User: The target is a Streptomyces response regulator transcription factor, possibly just one domain of it.

Target sequence: MRELSAREREIAHLVGRGLTNKEIGKELFVSSKTVEQHLSHVYEKLALTNRRELRDHVQRGILTQGN

Starting antibody Fv, numbered sequentially along each chain: VH: EVQLVQSGAEVKKPGDSLKISCKGSGYTFTSYSIGWVRQKPGKGLEWMGIIDADSSTKRYSPSSLGQVSISVDKSISTAYLQWSSLKASDTAMYYCARDIRDDDDEPVDMVFDYWGQGTLVTVSS VL: QSVLTQPPSVSAAPGQKVTISCSGSNSDIGLDPVSWYQQLPETAPKLLIYENKKLSSGIPDRFSGSKSGTSATLGITGLQTGDEADYYCGTFDDDIVDLVFGTGTKVTVL

Predicted complex (target, then binder):
Amino acid sequence: MRELSAREREIAHLVGRGLTNKEIGKELFVSSKTVEQHLSHVYEKLALTNRRELRDHVQRGILTQGN
Amino acid sequence: EVQLVQSGAEVKKPGDSLKISCKGSGYTFTSYSIGWVRQKPGKGLEWMGIIDADSSTKRYSPSSLGQVSISVDKSISTAYLQWSSLKASDTAMYYCARDIRDDDDEPVDMVFDYWGQGTLVTVSS
Amino acid sequence: QSVLTQPPSVSAAPGQKVTISCSGSNSDIGLDPVSWYQQLPETAPKLLIYENKKLSSGIPDRFSGSKSGTSATLGITGLQTGDEADYYCGTFDDDIVDLVFGTGTKVTVL
Repeated sequence: MRELSAREREIAHLVGRGLTNKEIGKELFVSSKTVEQHLSHVYEKLALTNRRELRDHVQRGILTQGN
Repeated sequence: EVQLVQSGAEVKKPGDSLKISCKGSGYTFTSYSIGWVRQKPGKGLEWMGIIDADSSTKRYSPSSLGQVSISVDKSISTAYLQWSSLKASDTAMYYCARDIRDDDDEPVDMVFDYWGQGTLVTVSS
Repeated sequence: QSVLTQPPSVSAAPGQKVTISCSGSNSDIGLDPVSWYQQLPETAPKLLIYENKKLSSGIPDRFSGSKSGTSATLGITGLQTGDEADYYCGTFDDDIVDLVFGTGTKVTVL
């Protein structure tokens, strides 16, 4: 399983907070198309299939990291 | 006509404070973001940061974080770049630039279509 | 940190074609859209190309952009003396989440 880039981690974190692609784009000053392209790579790297699985994955990772 | 008009050239000494301005006209200021780009003498372009003119959400480059402050006053359609203590290495041309928006008013990846004329800041001891 | 490398200079006679490469050492340039700017002497940068290949308003189609893999290319055909300028690519750096400009290319018309 490949590691996420810093940019992919930031986008994944915002998905974990419940933001839409448009909201992420406003936060990061990028198009929603660019957000989706990075999310496609995040799904591949983490062996996930959809946004719900990513959100759950990040929320489990936040609990592990935030001790 | 879309215009970004920057404040005039500055000659300063190390340790001086400075605030330079970028006034937008000919468009709805709060619908766009303003980026700041510096160019040191004889060098290339360096992105410093960007601010959303409505929300004041902002991002800084690593080299600018903690070194300058970016702000807006949307009531007068003006963005600012500010130093509390200038260094000789801050000598540069400083440009403000407006980002491009698509038909749905979404950001287009920090692409800048309109640029100010630049503000030359010279810092010498 | 990633560097967007461009050749320092290119030159050609009037009417000829030049190309300018923009290369990164990471996957950013493969995913993120690339823009190109022209800076004429003593002036602010001017947007030429965005989203890899879209011409900015008022830019003649002698200018073109493309992207393949981790590299992007600006093409200028029908080279004119007014094209003598510095040219910069721009895209995002995945590692620092930052907009990065290329090292710049001076175009000289012979």

Reply: All structures and binding effects here come from computation rather than measurement.

User: What does VH Asp99Gln/Ile100Lys do as a first step?

Reply: The pair is predicted to bind better and becomes the reference, the best design so far. Neither original residue has a steady target contact. VH Gln99 now hydrogen-bonds to the backbone of target Phe29, while VH Lys100 makes no lasting contact. The longer glutamine's reach plausibly helps, though the replacements are not separated.

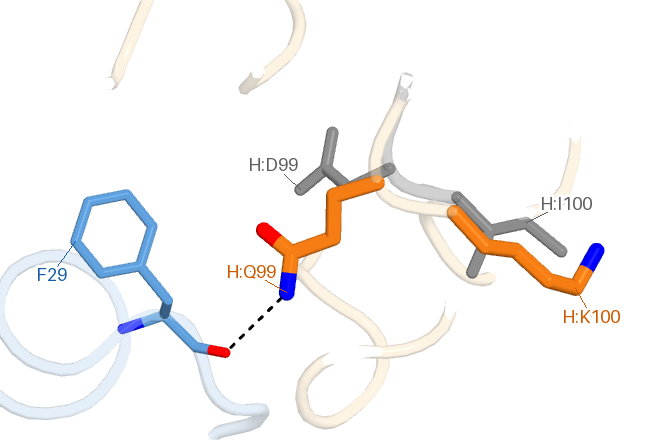
VH Asp99Gln/Ile100Lys near target Phe29, with old side chains gray, new ones orange and target residues blue. The close-ups each come from a single predicted structure, whose polar contacts are dashed; a bond that most other predictions lack is treated as absent in the text.

User: And VL Asp32Asn?

Reply: This is predicted to bind better and is carried forward. A salt bridge to target Arg7 becomes a neutral hydrogen bond, and VL Leu31 stops packing against target His41. These contacts do not readily explain the gain.

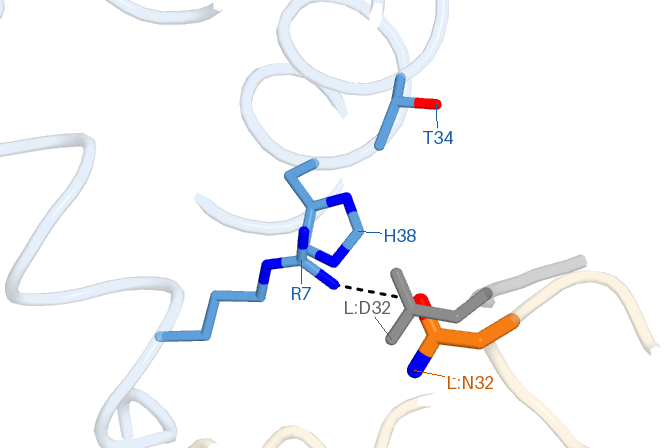
VL Asp32Asn with target Arg7, Thr34 and His38.

User: What about VH Gln99Phe/Glu106Tyr?

Reply: That design is predicted to bind far worse, so the reference stays. VH Phe99 rests against target Phe29 but cannot hydrogen-bond to its backbone. VH Tyr106 leans on target Lys22, giving up glutamate's salt bridge there and its hydrogen bonds to target Ser32. Packing seems a poor substitute for these polar links, though either replacement could be responsible.

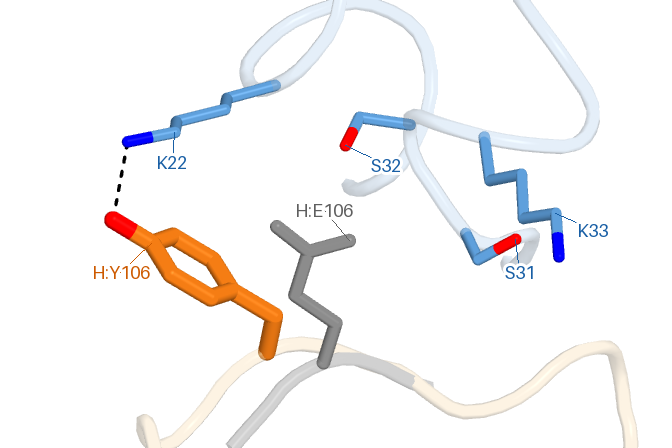
VH Glu106Tyr with target Lys22, Ser31, Ser32 and Lys33.

User: How does VL Ser56Ala/Val97Leu fare?

Reply: It is predicted to bind better and becomes the reference. VL Val97 touches only target Ala6, whereas the longer leucine also reaches Arg7 and Glu10. VL Asp94 gains a backbone hydrogen bond with target Ala6. VL position 56 has no steady contact either way, so leucine is the likelier cause, without being isolated.

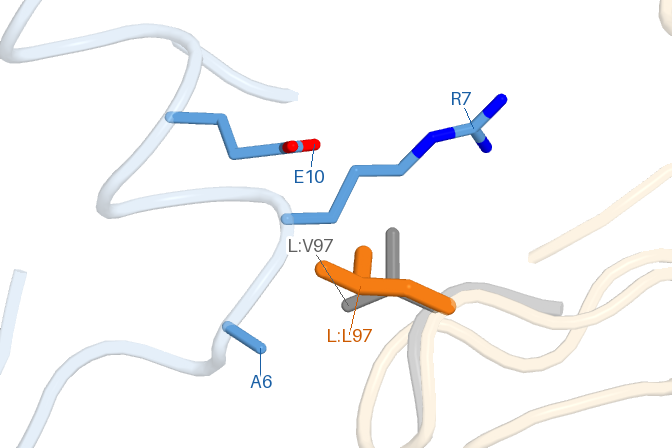
VL Val97Leu with target Ala6, Arg7 and Glu10.

User: Next, VH Thr57Ile/Val108Phe?

Reply: Predicted binding is about the same, and neither is kept. VH Ile57 packs against target Glu27 and Phe29, which threonine only grazes, and VH Phe108 newly brushes Phe29. Meanwhile VH Asp109 exchanges hydrogen bonds to target Ser31 and Thr34 for a salt bridge with Arg7.

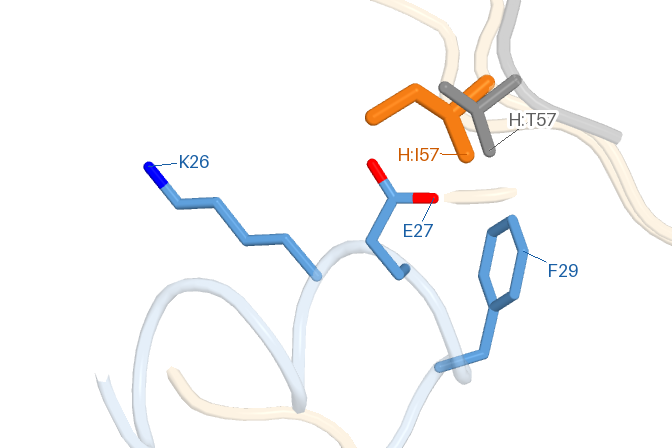
VH Thr57Ile with target Lys26, Glu27 and Phe29.

User: What if the pair is VH Thr57Ile/VL Leu55Arg?

Reply: It is predicted to bind much like the reference, which stays. The isoleucine lies against target Lys26, Glu27 and Phe29, but VH Pro107 loses its backbone hydrogen bond with target Ser31. Neither residue at VL position 55 steadily touches the target.

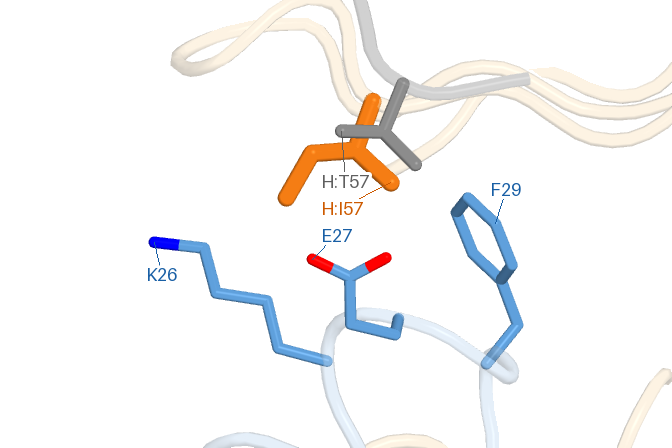
VH Thr57Ile beside target Lys26, Glu27 and Phe29.

User: And VH Thr57Ile/VL Lys53Asp?

Reply: No real change is predicted, and the pair is dropped. The contacts shift as in the previous step. The charge reversal at VL position 53 creates no steady target contact.

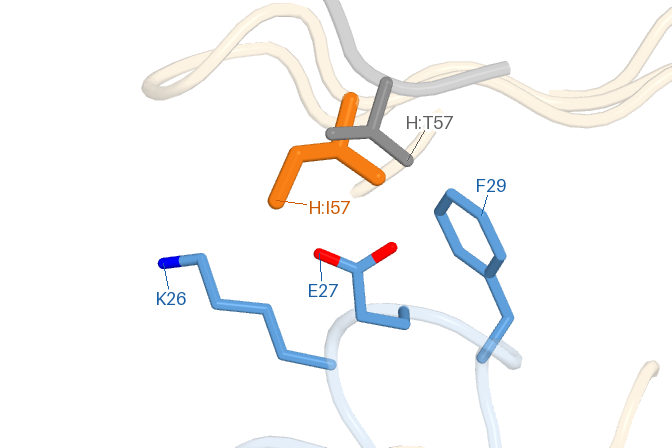
VH Thr57Ile and target residues Lys26, Glu27 and Phe29.

User: What happens with VH Thr57Ile/VL Asp98Ser?

Reply: The reference stands, as this is predicted to bind similarly. The isoleucine meets target Glu27 and Phe29, while VL position 98 has no steady contact before or after. VH Asp109 again trades its hydrogen bonds for a salt bridge with target Arg7.

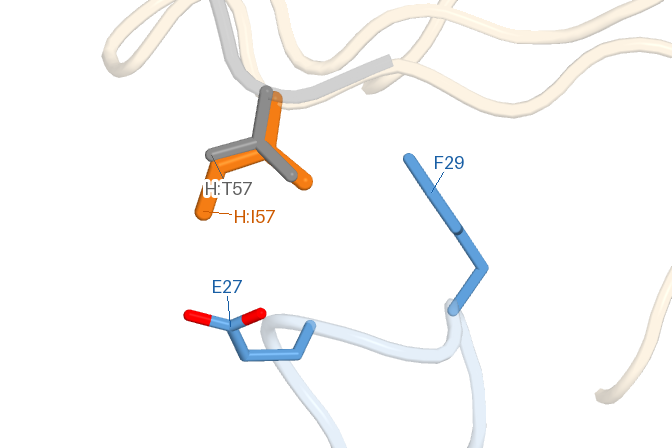
VH Thr57Ile with target Glu27 and Phe29.

User: How about VH Arg59Leu/VL Asp94Met?

Reply: This is predicted to bind far worse and is set aside. VH Leu59 still touches target Phe29 but loses arginine's salt bridge to Glu10. VL Met94 settles against target Val30 and His38, without aspartate's salt bridge to Arg7, hydrogen bond to His38 or backbone bonds to Ala6 and Arg7. Stripping both polar anchors probably hurts, though their shares are unknown.

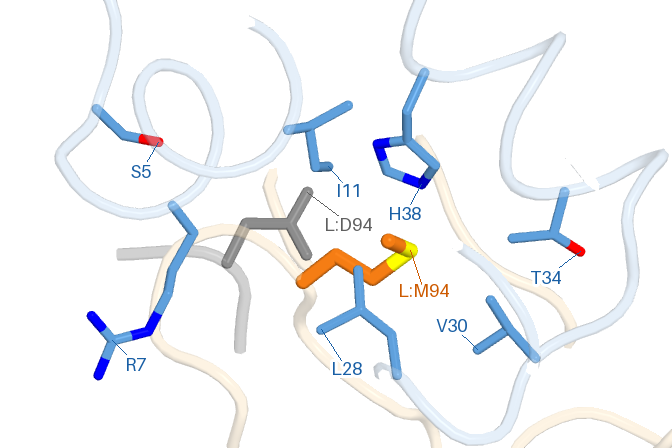
VL Asp94Met with target Ser5, Arg7, Ile11, Leu28, Val30, Thr34 and His38.

User: Then VH Thr57Ile/VL Leu31Asn?

Reply: Predicted binding holds level, leaving the reference in place. The isoleucine adds its usual packing, and VL position 31 loses a faint touch on target His41. Hydrogen bonds from VH Pro107 to target Ser31 and VL Asp94 to target His38 also disappear.

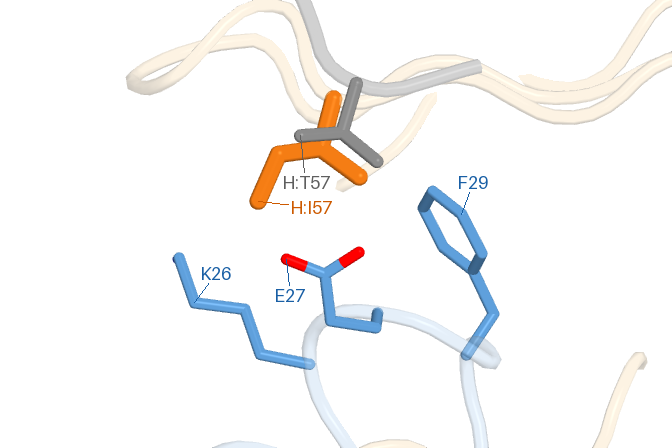
VH Thr57Ile near target Lys26, Glu27 and Phe29.

User: What does VH Thr57Asn/VL Asp95Gly give?

Reply: It is predicted to bind about as well and is not adopted. VH Asn57 hydrogen-bonds to the backbone of target Glu27. VL Gly95 skims target Ala6, where aspartate also skims Ser5, and VL Asp94 loses its backbone bond with Ala6.

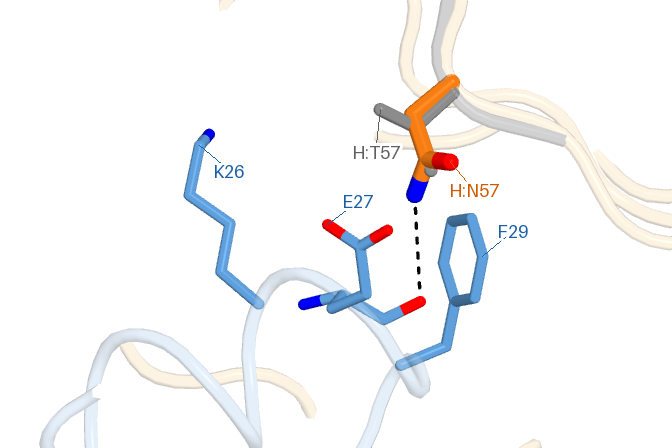
VH Thr57Asn with target Lys26, Glu27 and Phe29.

User: And VH Ser33Met/VL Asp94Ser?

Reply: These are predicted to bind worse, so the reference remains. VL Ser94 keeps the backbone bonds but loses aspartate's side-chain links to target Arg7 and His38. VH Met33 contacts target Phe29 as serine does, yet VH Asp52 and Arg59 come off that ring, perhaps through crowding. Either replacement may account for the decline.

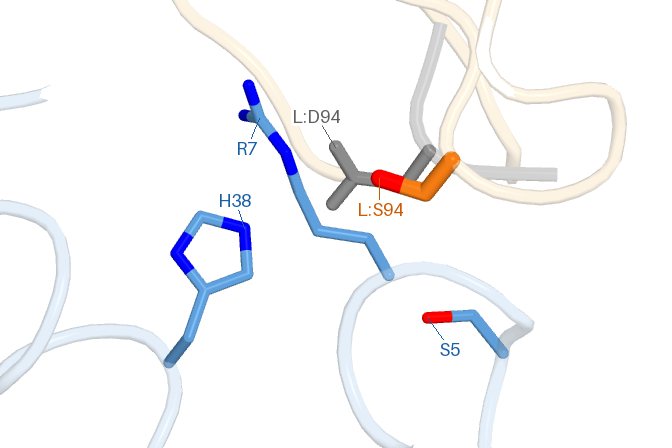
VL Asp94Ser with target Ser5, Arg7 and His38.

User: What about reverting with VL Asn32Asp?

Reply: Little difference is predicted, so asparagine stays. Its hydrogen bond to target Arg7 gives way to glancing contact with Arg7, Thr34 and His38. The earlier advantage of asparagine therefore looks uncertain or dependent on its surroundings.

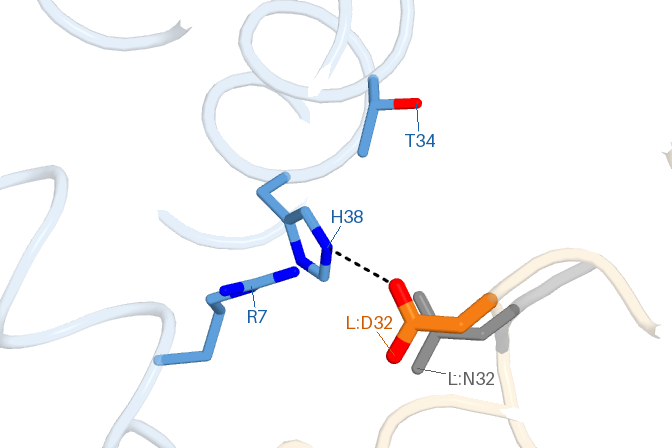
VL Asn32Asp with target Arg7, Thr34 and His38.

User: How does VH Asp52Tyr/Thr57Ile compare?

Reply: It is predicted to bind comparably and is not kept. VH Tyr52 swaps a salt bridge with target Lys26 for packing and a hydrogen bond to that residue's backbone, still touching Phe29. The isoleucine packs as before. An acid seems optional here.

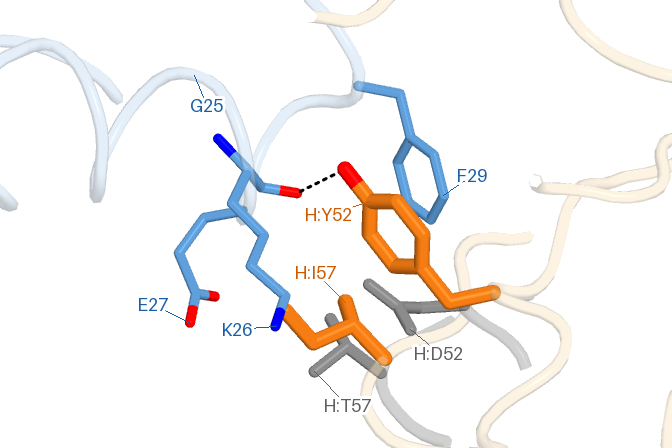
VH Asp52Tyr/Thr57Ile with target Gly25, Lys26, Glu27 and Phe29.

User: And VH Pro107Asn/VL Phe92Asp?

Reply: The prediction is essentially unchanged, as is the reference. VH Asn107 preserves proline's contacts with target Phe29, Val30 and Ser31 and adds a hydrogen bond to the Gly25 backbone. Target Arg7 loses the phenylalanine's packing and its polar links to the VL Asn32 and Asp94 side chains. Gains and losses may cancel.

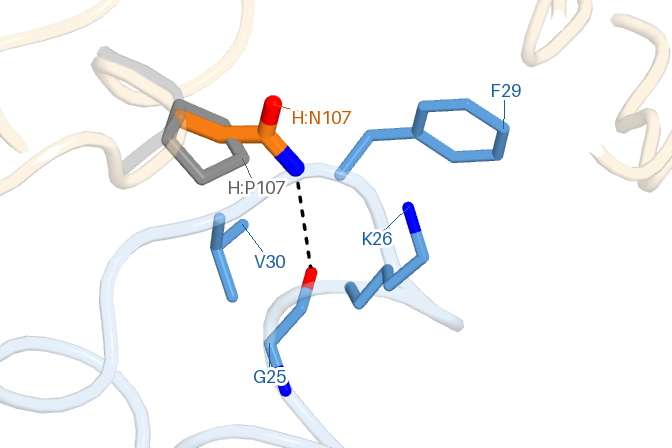
VH Pro107Asn with target Gly25, Lys26, Phe29 and Val30.

User: What does VH Thr57Ile do alone?

Reply: It is predicted to bind no better or worse, so threonine stays. Light contact becomes packing against target Lys26, Glu27 and Phe29, with no other shifts. Extra hydrophobic contact here apparently adds little.

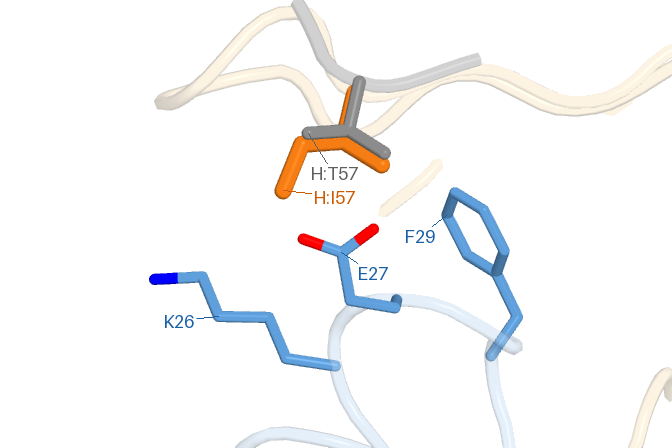
VH Thr57Ile alongside target Lys26, Glu27 and Phe29.

User: And VL Asp94Asn/Asp95Glu?

Reply: This pair is predicted to bind about equally and is not retained. VL Asn94 keeps its backbone bond and packing with target Arg7 but loses the salt bridge and the bonds to Ala6 and His38. The longer VL Glu95 packs against target Ser5 and hydrogen-bonds to the Ala6 backbone, possibly compensating. The salt bridge is thus dispensable in this combination.

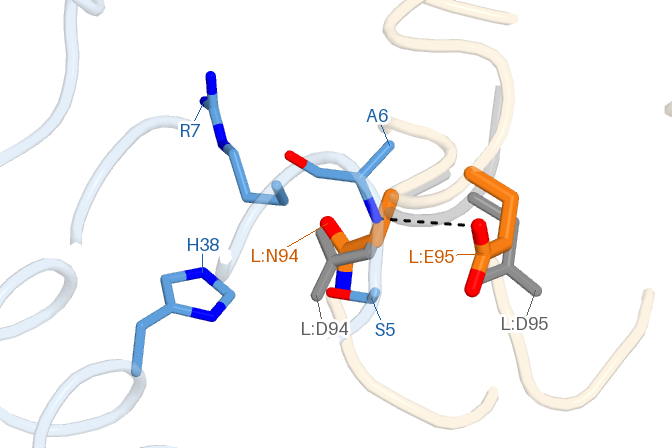
VL Asp94Asn/Asp95Glu with target Ser5, Ala6, Arg7 and His38.

User: Which design is best overall?

Reply: The reference from the fourth step, carrying VH Asp99Gln/Ile100Lys and VL Asp32Asn/Ser56Ala/Val97Leu. It is predicted to bind far better than the start, with a confidently modelled interface.

Its sequence is: VH: EVQLVQSGAEVKKPGDSLKISCKGSGYTFTSYSIGWVRQKPGKGLEWMGIIDADSSTKRYSPSSLGQVSISVDKSISTAYLQWSSLKASDTAMYYCARQKRDDDDEPVDMVFDYWGQGTLVTVSS VL: QSVLTQPPSVSAAPGQKVTISCSGSNSDIGLNPVSWYQQLPETAPKLLIYENKKLASGIPDRFSGSKSGTSATLGITGLQTGDEADYYCGTFDDDILDLVFGTGTKVTVL

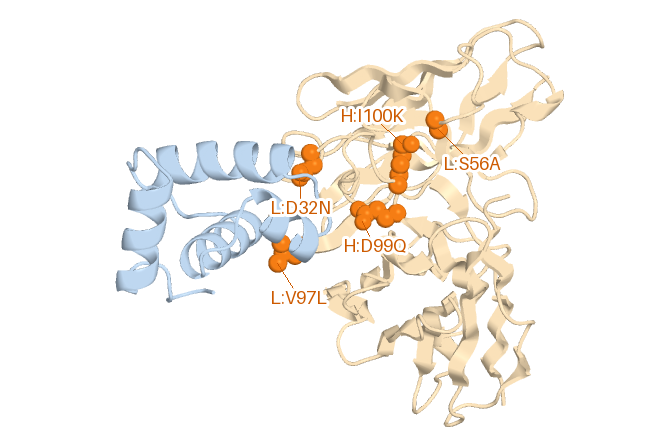
The final complex, with the target pale blue, the binder pale orange and side chains differing from the start as orange spheres.

User: What does this target want from a binder?

Reply: The predictions favor packing around target Phe29, supplied by VH Ser33, Ile50, Asp52, Arg59 and Pro107, combined with polar anchors. VH Gln99 hydrogen-bonds to the backbone of target Phe29, and the acidic VH Glu106 and Asp109 hold target Ser31, Ser32 and Thr34.

At target Ala6, Arg7 and Glu10, they favor the positive VH Arg59, the hydrophobic reach of VL Leu97, and a compact polar VL residue 94 whose backbone bonds to Arg7. Aspartate suits that position, as does asparagine alongside VL Glu95.

Extra packing from VH position 57 brings no predicted gain. The main thing to avoid is exchanging polar residues for bulky hydrophobic or aromatic ones at VH 33, 59, 99 and 106 or VL 94, although that evidence comes entirely from paired replacements.